Design review: a minibinder against a sigma-70 region 2 protein

The binder covers a helical surface where a tryptophan and several aliphatic side chains lie among polar and charged residues. That surface belongs to the target, an RNA polymerase sigma-70 region 2 domain-containing protein from Sorangium cellulosum. Every outcome here comes from scoring the interface of a predicted structure, so neither structures nor outcomes are measured.

Target sequence: MQTRRRKTAAVPERSTPKHPAIRIPVERILAERRWIAARVASGGVPRRDREDVVQAVIVAAWMAVEADRYRPDPSIAPRRALLGWLFGIVWRKVGHHVNRAWVRREIPMADPWSARPS

Starting binder sequence: SKSAKQIKKLLKSLEESKGKKEVELKVPFSNNKTYLVIKGKGKLDDDLLKELRKEVEEVVKKNGGKESFIEVLVKVFKFLKKNLSEVRIELIN

Computed backbone of the complex, before any changes:
Amino acid sequence: MQTRRRKTAAVPERSTPKHPAIRIPVERILAERRWIAARVASGGVPRRDREDVVQAVIVAAWMAVEADRYRPDPSIAPRRALLGWLFGIVWRKVGHHVNRAWVRREIPMADPWSARPS
Amino acid sequence: SKSAKQIKKLLKSLEESKGKKEVELKVPFSNNKTYLVIKGKGKLDDDLLKELRKEVEEVVKKNGGKESFIEVLVKVFKFLKKNLSEVRIELIN
Repeated sequence: MQTRRRKTAAVPERSTPKHPAIRIPVERILAERRWIAARVASGGVPRRDREDVVQAVIVAAWMAVEADRYRPDPSIAPRRALLGWLFGIVWRKVGHHVNRAWVRREIPMADPWSARPS
Repeated sequence: SKSAKQIKKLLKSLEESKGKKEVELKVPFSNNKTYLVIKGKGKLDDDLLKELRKEVEEVVKKNGGKESFIEVLVKVFKFLKKNLSEVRIELIN
């Protein structure tokens, strides 16, 4: 939907249209559990933590749909639009997980080391 | 399993809501820094709780007794929306 560059004009600027929110049943999100788990694994989440991260992704998606934040581009095939949207959520949850202090202690180059040694 | 522990906590929260005029289910979620909370107005009497527990047991049985917290959560949420008013779900830090 957001593929066009804003045109320069002397009149009101063209606004980016928003697609309508749709309510998909949570079962539709659950049907993608294996796909989600594969993406969580590919993001580097340790095996012992993957169930938690997958669960967090599914609940975040469900709550976003309940809050009318799922607005797929109607020109994109429904499953492709859903997976693209879910990937954004996966990316955020995986990033948050990997950056937590517990995970940083597993990679002992803590922030003092990355602040440029003298 | 983590799902089994989360289901037990959800069911315990349901029992603690019995007989009150409002329902508040609170379950530690993710890394225990957040809580998943379902709220609703209305009373869960013994008959409703028995029916809900039966539906939860069927979901757990269908999944072979594992990895079913989200499906249980959805079942509970839908049951509460059907039987109570102003039912909502929140994530709280």

At the start, the binder's third helix lies against target Val26, Leu30, Gln55, Ile58 and Trp62. Its strands reach target Ala56, Val59 and Met63, and its first helix makes polar contacts with target Glu51, Asp52 and Gln55. All mutations are in the binder, and each mutant is made from the running best, initially this starting design.

1. Leu73 to Ser changes a third-helix residue that rests against target Trp62. The mutant scores far below the running best and is dropped. No reliable pose emerges, probably because a small, polar serine cannot cover the indole ring as leucine does.

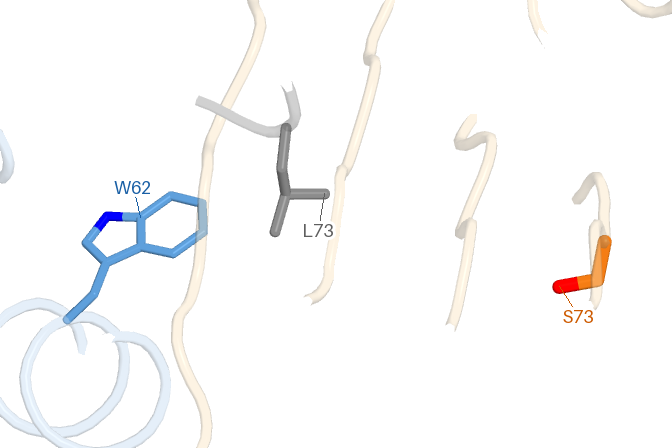
Leu73 to Ser beside target Trp62, overlaid on the earlier pose, with the old side chain gray, the new one orange and the target blue. These views use one predicted model apiece and draw its polar contacts as dashes; some don't hold up in repeat predictions, and the text doesn't count them.

2. Ile70 to Asn, a turn earlier on that helix, replaces a side chain nestled among target Leu30, Gln55 and Ile58. The score falls far below that of the running best, so isoleucine stays. The binder cannot be placed with confidence, which suggests that this largely nonpolar site accepts an amide poorly.

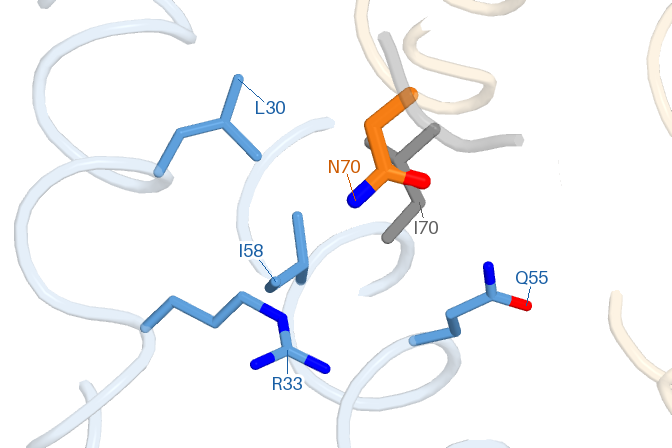
Ile70 to Asn, with target Leu30, Arg33, Gln55 and Ile58.

3. Leu36 to Val and Leu73 to Val shorten a second-strand residue touching target Val59 and the helix residue on target Trp62. Together they score far below the running best, and neither is kept. The modelled pose is uncertain. The valines may fall short of their partners, though their effects cannot be separated.

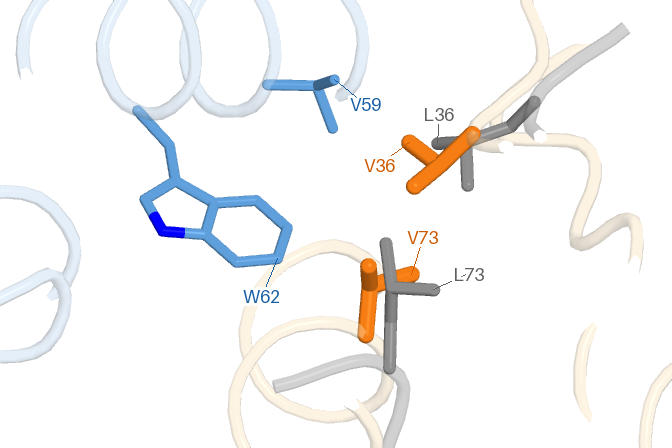
Leu36 to Val and Leu73 to Val, overlaid on the earlier pose, with target Val59 and Trp62.

4. Ser30 to Leu alters a loop residue that grazes target Asp52, while Leu91 to Arg alters a third-strand residue lying on target Met63. This mutant scores about level with the running best, which stands. Binder Leu30 meets target Ala56, and binder Arg91 keeps the methionine contact but sits near the positive target Lys93. Added packing and repulsion may cancel, or both may matter little.

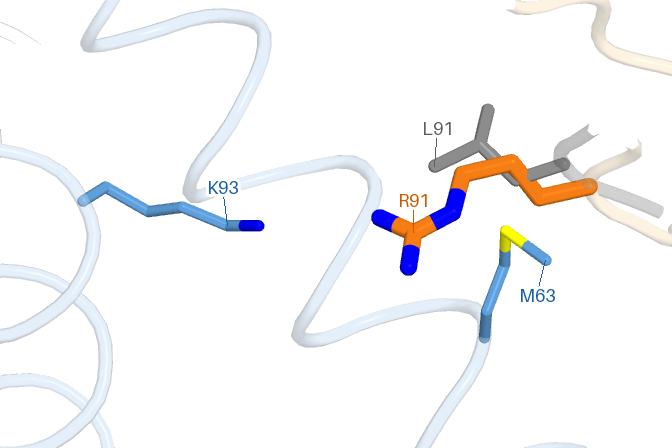
Leu91 to Arg, with target Met63 and Lys93.

5. Phe29 to Trp enlarges a first-strand ring spanning target Gln55, Ala56 and Val59, and Phe69 to Arg replaces a third-helix ring against target Gln55. The pair scores far below the running best and is set aside. With no dependable pose, the cause is open: the indole may be too bulky, or the new charge poorly placed.

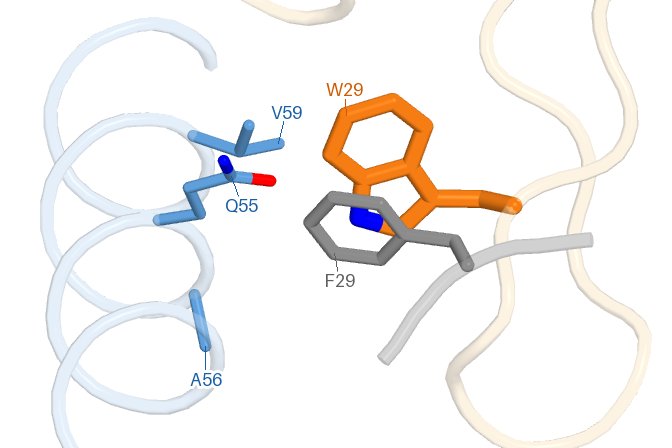
Phe29 to Trp, with target Gln55, Ala56 and Val59.

6. Ile70 to Tyr comes with Ile89 to Asn. The first isoleucine contacts target Leu30, Gln55 and Ile58, and the second, on the third strand, contacts target Trp62. Scoring far below the running best, the mutant is discarded. Its placement is unresolved, and either crowding by tyrosine or lost nonpolar cover on the tryptophan could be responsible.

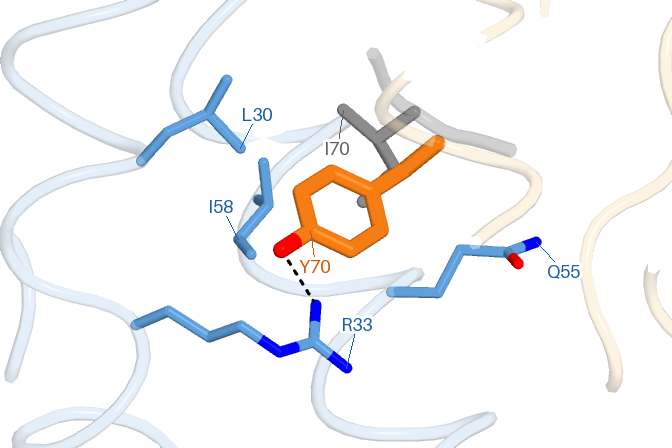
Ile70 to Tyr, with target Leu30, Arg33, Gln55 and Ile58.

7. Phe29 to Ala removes the ring over target Gln55, Ala56 and Val59, and Leu73 to Val trims the side chain on target Trp62. The result scores below the running best and is not retained. Both new residues only brush the target. Binder Gln6 loses its hydrogen bond to target Gln55, while the backbone of binder Pro28 gains one. Such rearrangement apparently cannot replace the lost packing.

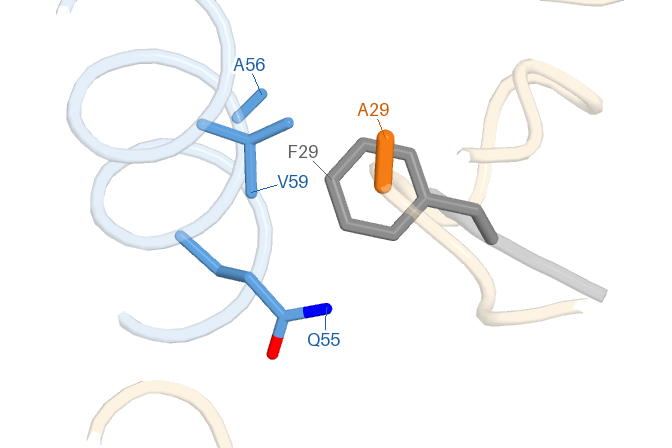
Phe29 to Ala, with target Gln55, Ala56 and Val59.

8. Val74 to Met lengthens a third-helix residue touching target Val26 and Trp62. It scores below the running best, and valine remains. Methionine keeps both partners and adds target Leu30, so the contacts do not explain the decline. A long, flexible chain may be harder to accommodate here.

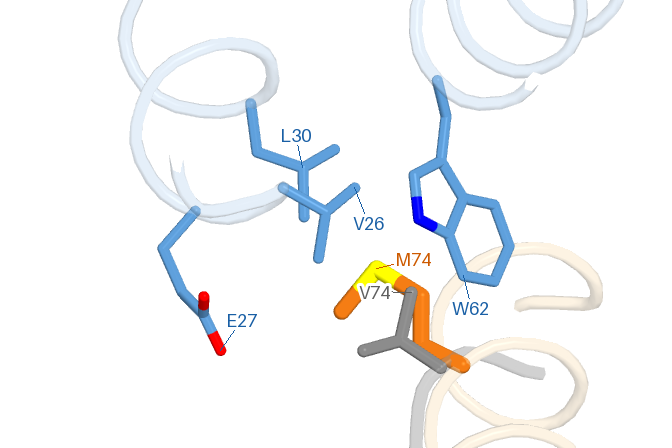
Val74 to Met, with target Val26, Glu27, Leu30 and Trp62.

9. Glu67 to Asp shortens a third-helix acid lying near the similarly charged target Glu51. The mutant scores above the running best and takes its place. Binder Asp67 forms a salt bridge with target Arg33, while binder Ile70 and Ile89 gain contact with target Val59 and Met63, respectively. The shorter chain probably positions its carboxylate better for the arginine.

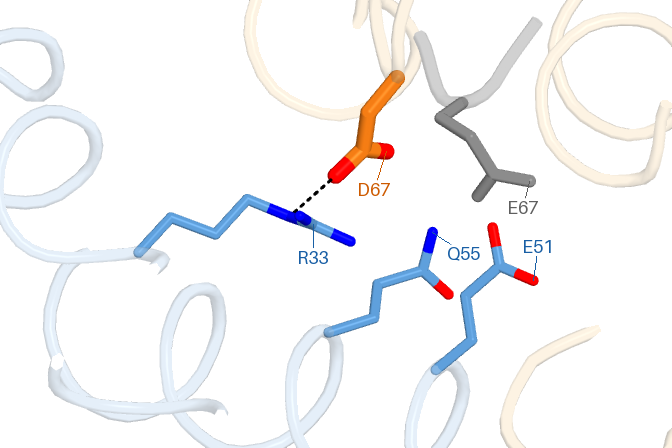
Glu67 to Asp, with target Arg33, Glu51 and Gln55.

10. Ile70 to Met changes the residue now against target Leu30, Gln55, Ile58 and Val59, and Glu90 to Leu changes a third-strand residue skimming target Met63. The combination scores below the running best and goes no further. Methionine reaches target Trp62 but gives up target Leu30 and Ile58, while the leucine stays peripheral. The shifted packing is the likelier cause, though it is not isolated.

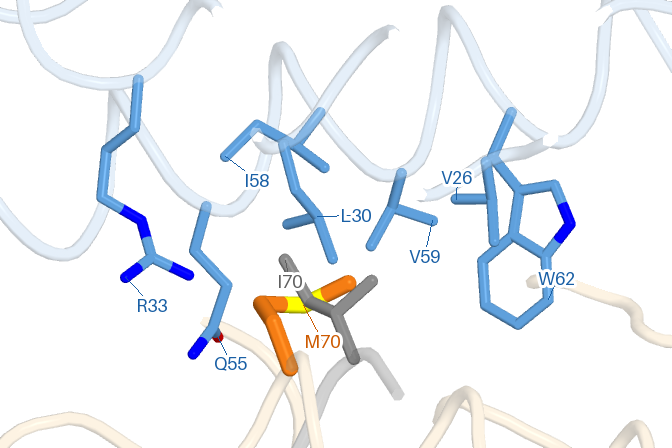
Ile70 to Met, with target residues including Leu30, Gln55, Ile58, Val59 and Trp62.

11. Asp67 to Gly removes the side chain paired with target Arg33. Because the mutant scores below the running best, aspartate is kept. Glycine makes no stable target contact, and binder Phe29 and Glu71 lose their packing against target Ala56 and Leu30, respectively. The missing salt bridge likely matters, and glycine may also loosen the helix.

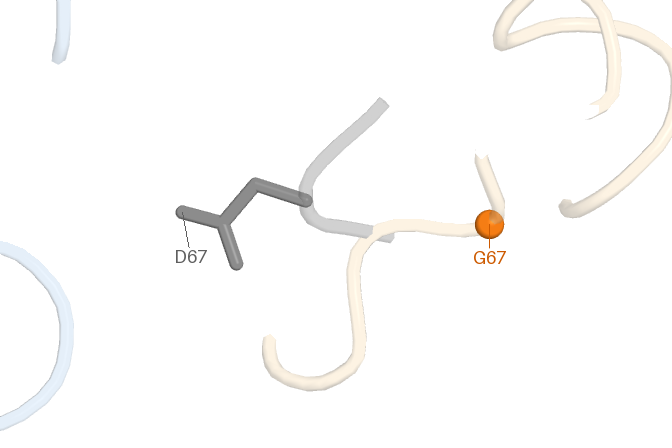
Asp67 to Gly, with the earlier binder overlaid on the new pose.

12. Ile89 to Leu and Leu91 to Glu both fall on the third strand, where the isoleucine touches target Trp62 and Met63 and the leucine touches target Met63. This pair scores above the running best, and both mutations carry forward. Binder Leu89 keeps the same partners, binder Glu91 hardly reaches the methionine, and binder Lys33 now leans on target Arg100. A better leucine fit or an acid near target Lys93 could help, but neither is tested alone.

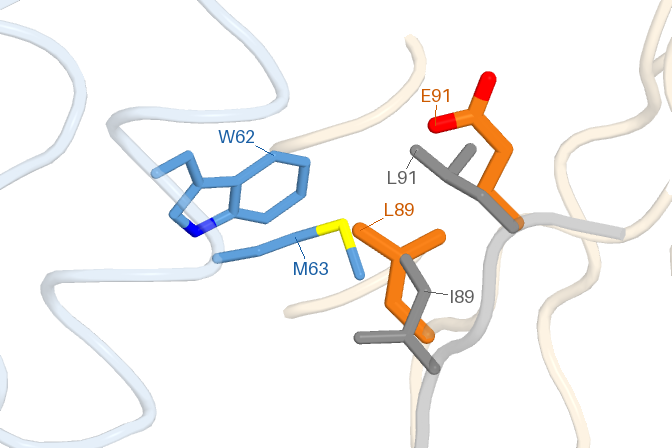
Ile89 to Leu and Leu91 to Glu, with target Trp62 and Met63.

13. Ile70 to Phe puts a ring where isoleucine currently touches target Leu30 and Gln55. The score lands far below that of the running best, which is unchanged. The ring adds target Ile58 and Val59, but binder Phe29, Lys33 and Glu71 lose packing against target Gln55, Arg100 and Leu30, respectively. Its bulk plausibly displaces the rest of the interface.

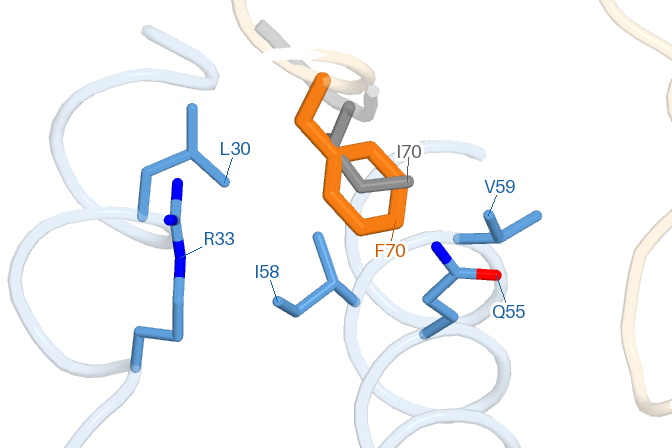
Ile70 to Phe, with target Leu30, Arg33, Gln55, Ile58 and Val59.

14. Phe69 to Arg and Glu90 to Gln replace residues that now make only glancing contact with target Gln55 and Met63, respectively. The mutant scores far below the running best and is rejected. Arginine gains a salt bridge to target Asp52 and a hydrogen bond to target Gln55, while binder Gln6 loses its own bond to that glutamine. Competition for partners, or loss of a ring supporting the binder's fold, may contribute.

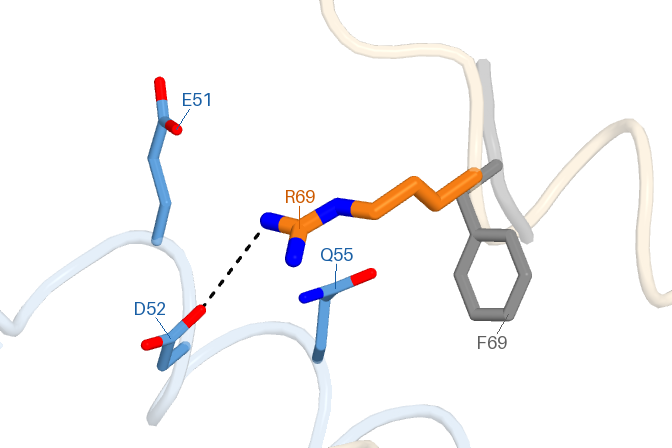
Phe69 to Arg, with target Glu51, Asp52 and Gln55.

15. Lys2 to Arg swaps the first-helix base paired with target Asp52. Glu71 to Tyr replaces a third-helix acid that touches target Leu30 and pairs with target Arg33. Scoring above the running best, this mutant succeeds it. Binder Arg2 keeps the salt bridge and adds packing against the aspartate, binder Tyr71 lies on target Glu27 and Leu30, and binder Lys66 settles against target Arg33 and Glu51. Broader coverage may explain the gain, which belongs to the pair.

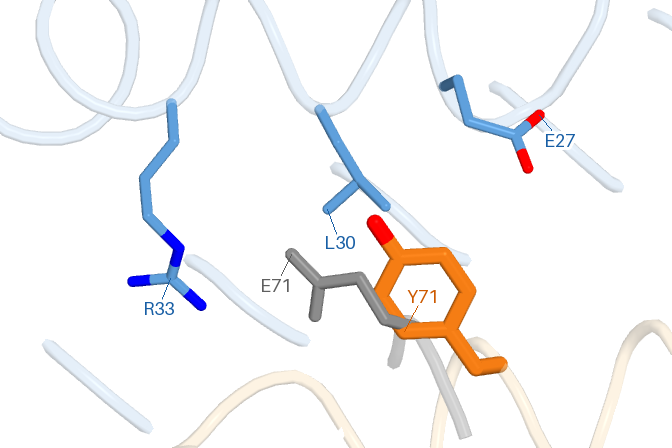
Glu71 to Tyr, with target Glu27, Leu30 and Arg33.

16. Arg2 to Lys and Gln6 to His change the first-helix residues that pair with target Asp52 and hydrogen-bond to target Gln55, respectively. They score below the running best, and neither is adopted. Lysine merely grazes target Glu51, and histidine scarcely meets target Gln55. Losing these polar links is the probable cause.

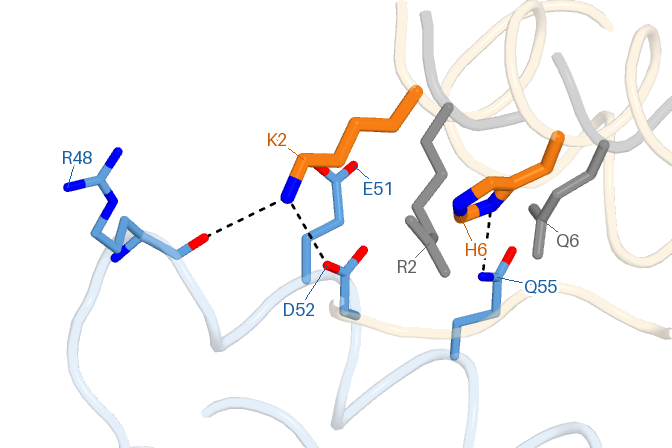
Arg2 to Lys and Gln6 to His, with target Arg48, Glu51, Asp52 and Gln55.

The overall best is mutant 15, which carries Lys2 to Arg, Glu67 to Asp, Glu71 to Tyr, Ile89 to Leu and Leu91 to Glu. It scores far above the starting design, and its interface is predicted with confidence.

Final binder sequence: SRSAKQIKKLLKSLEESKGKKEVELKVPFSNNKTYLVIKGKGKLDDDLLKELRKEVEEVVKKNGGKDSFIYVLVKVFKFLKKNLSEVRLEEIN

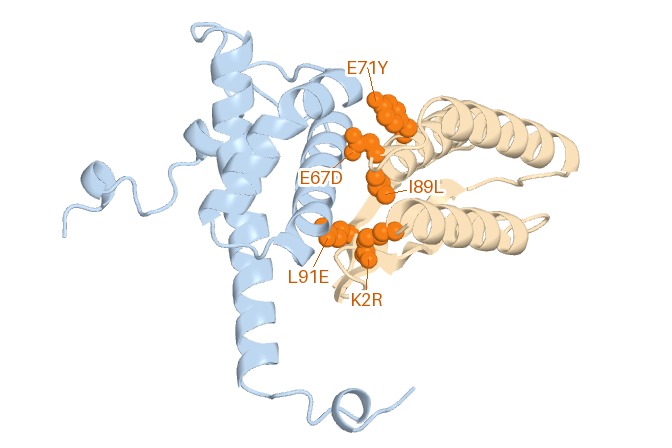
The final complex, with the target pale blue, the binder pale orange and the side chains that differ from the start as orange spheres.

The predictions favor a closely fitted nonpolar center. Binder Leu73, Val74, Phe77 and Leu89 gather around target Trp62, while binder Phe29, Leu36 and Ile70 cover target Val59. Binder position 70 appears to need a compact, branched hydrocarbon, since every mutant replacing isoleucine scores lower.

Around that center, the favored design has binder Asp67 paired with target Arg33, binder Arg2 with target Asp52, binder Gln6 with target Gln55 and binder Glu91 with target Lys93. The ring of binder Tyr71 covers target Glu27 and Leu30. Among the retained mutations, only the aspartate's benefit is isolated.

The predictions disfavor serine at binder position 73, asparagine or phenylalanine at 70, methionine at 74 and glycine at 67. Replacing binder Phe29 or Phe69 also looks risky, although that evidence comes only from paired mutations. Extra contacts alone are a poor guide, because a larger side chain can touch more of this target and still score lower.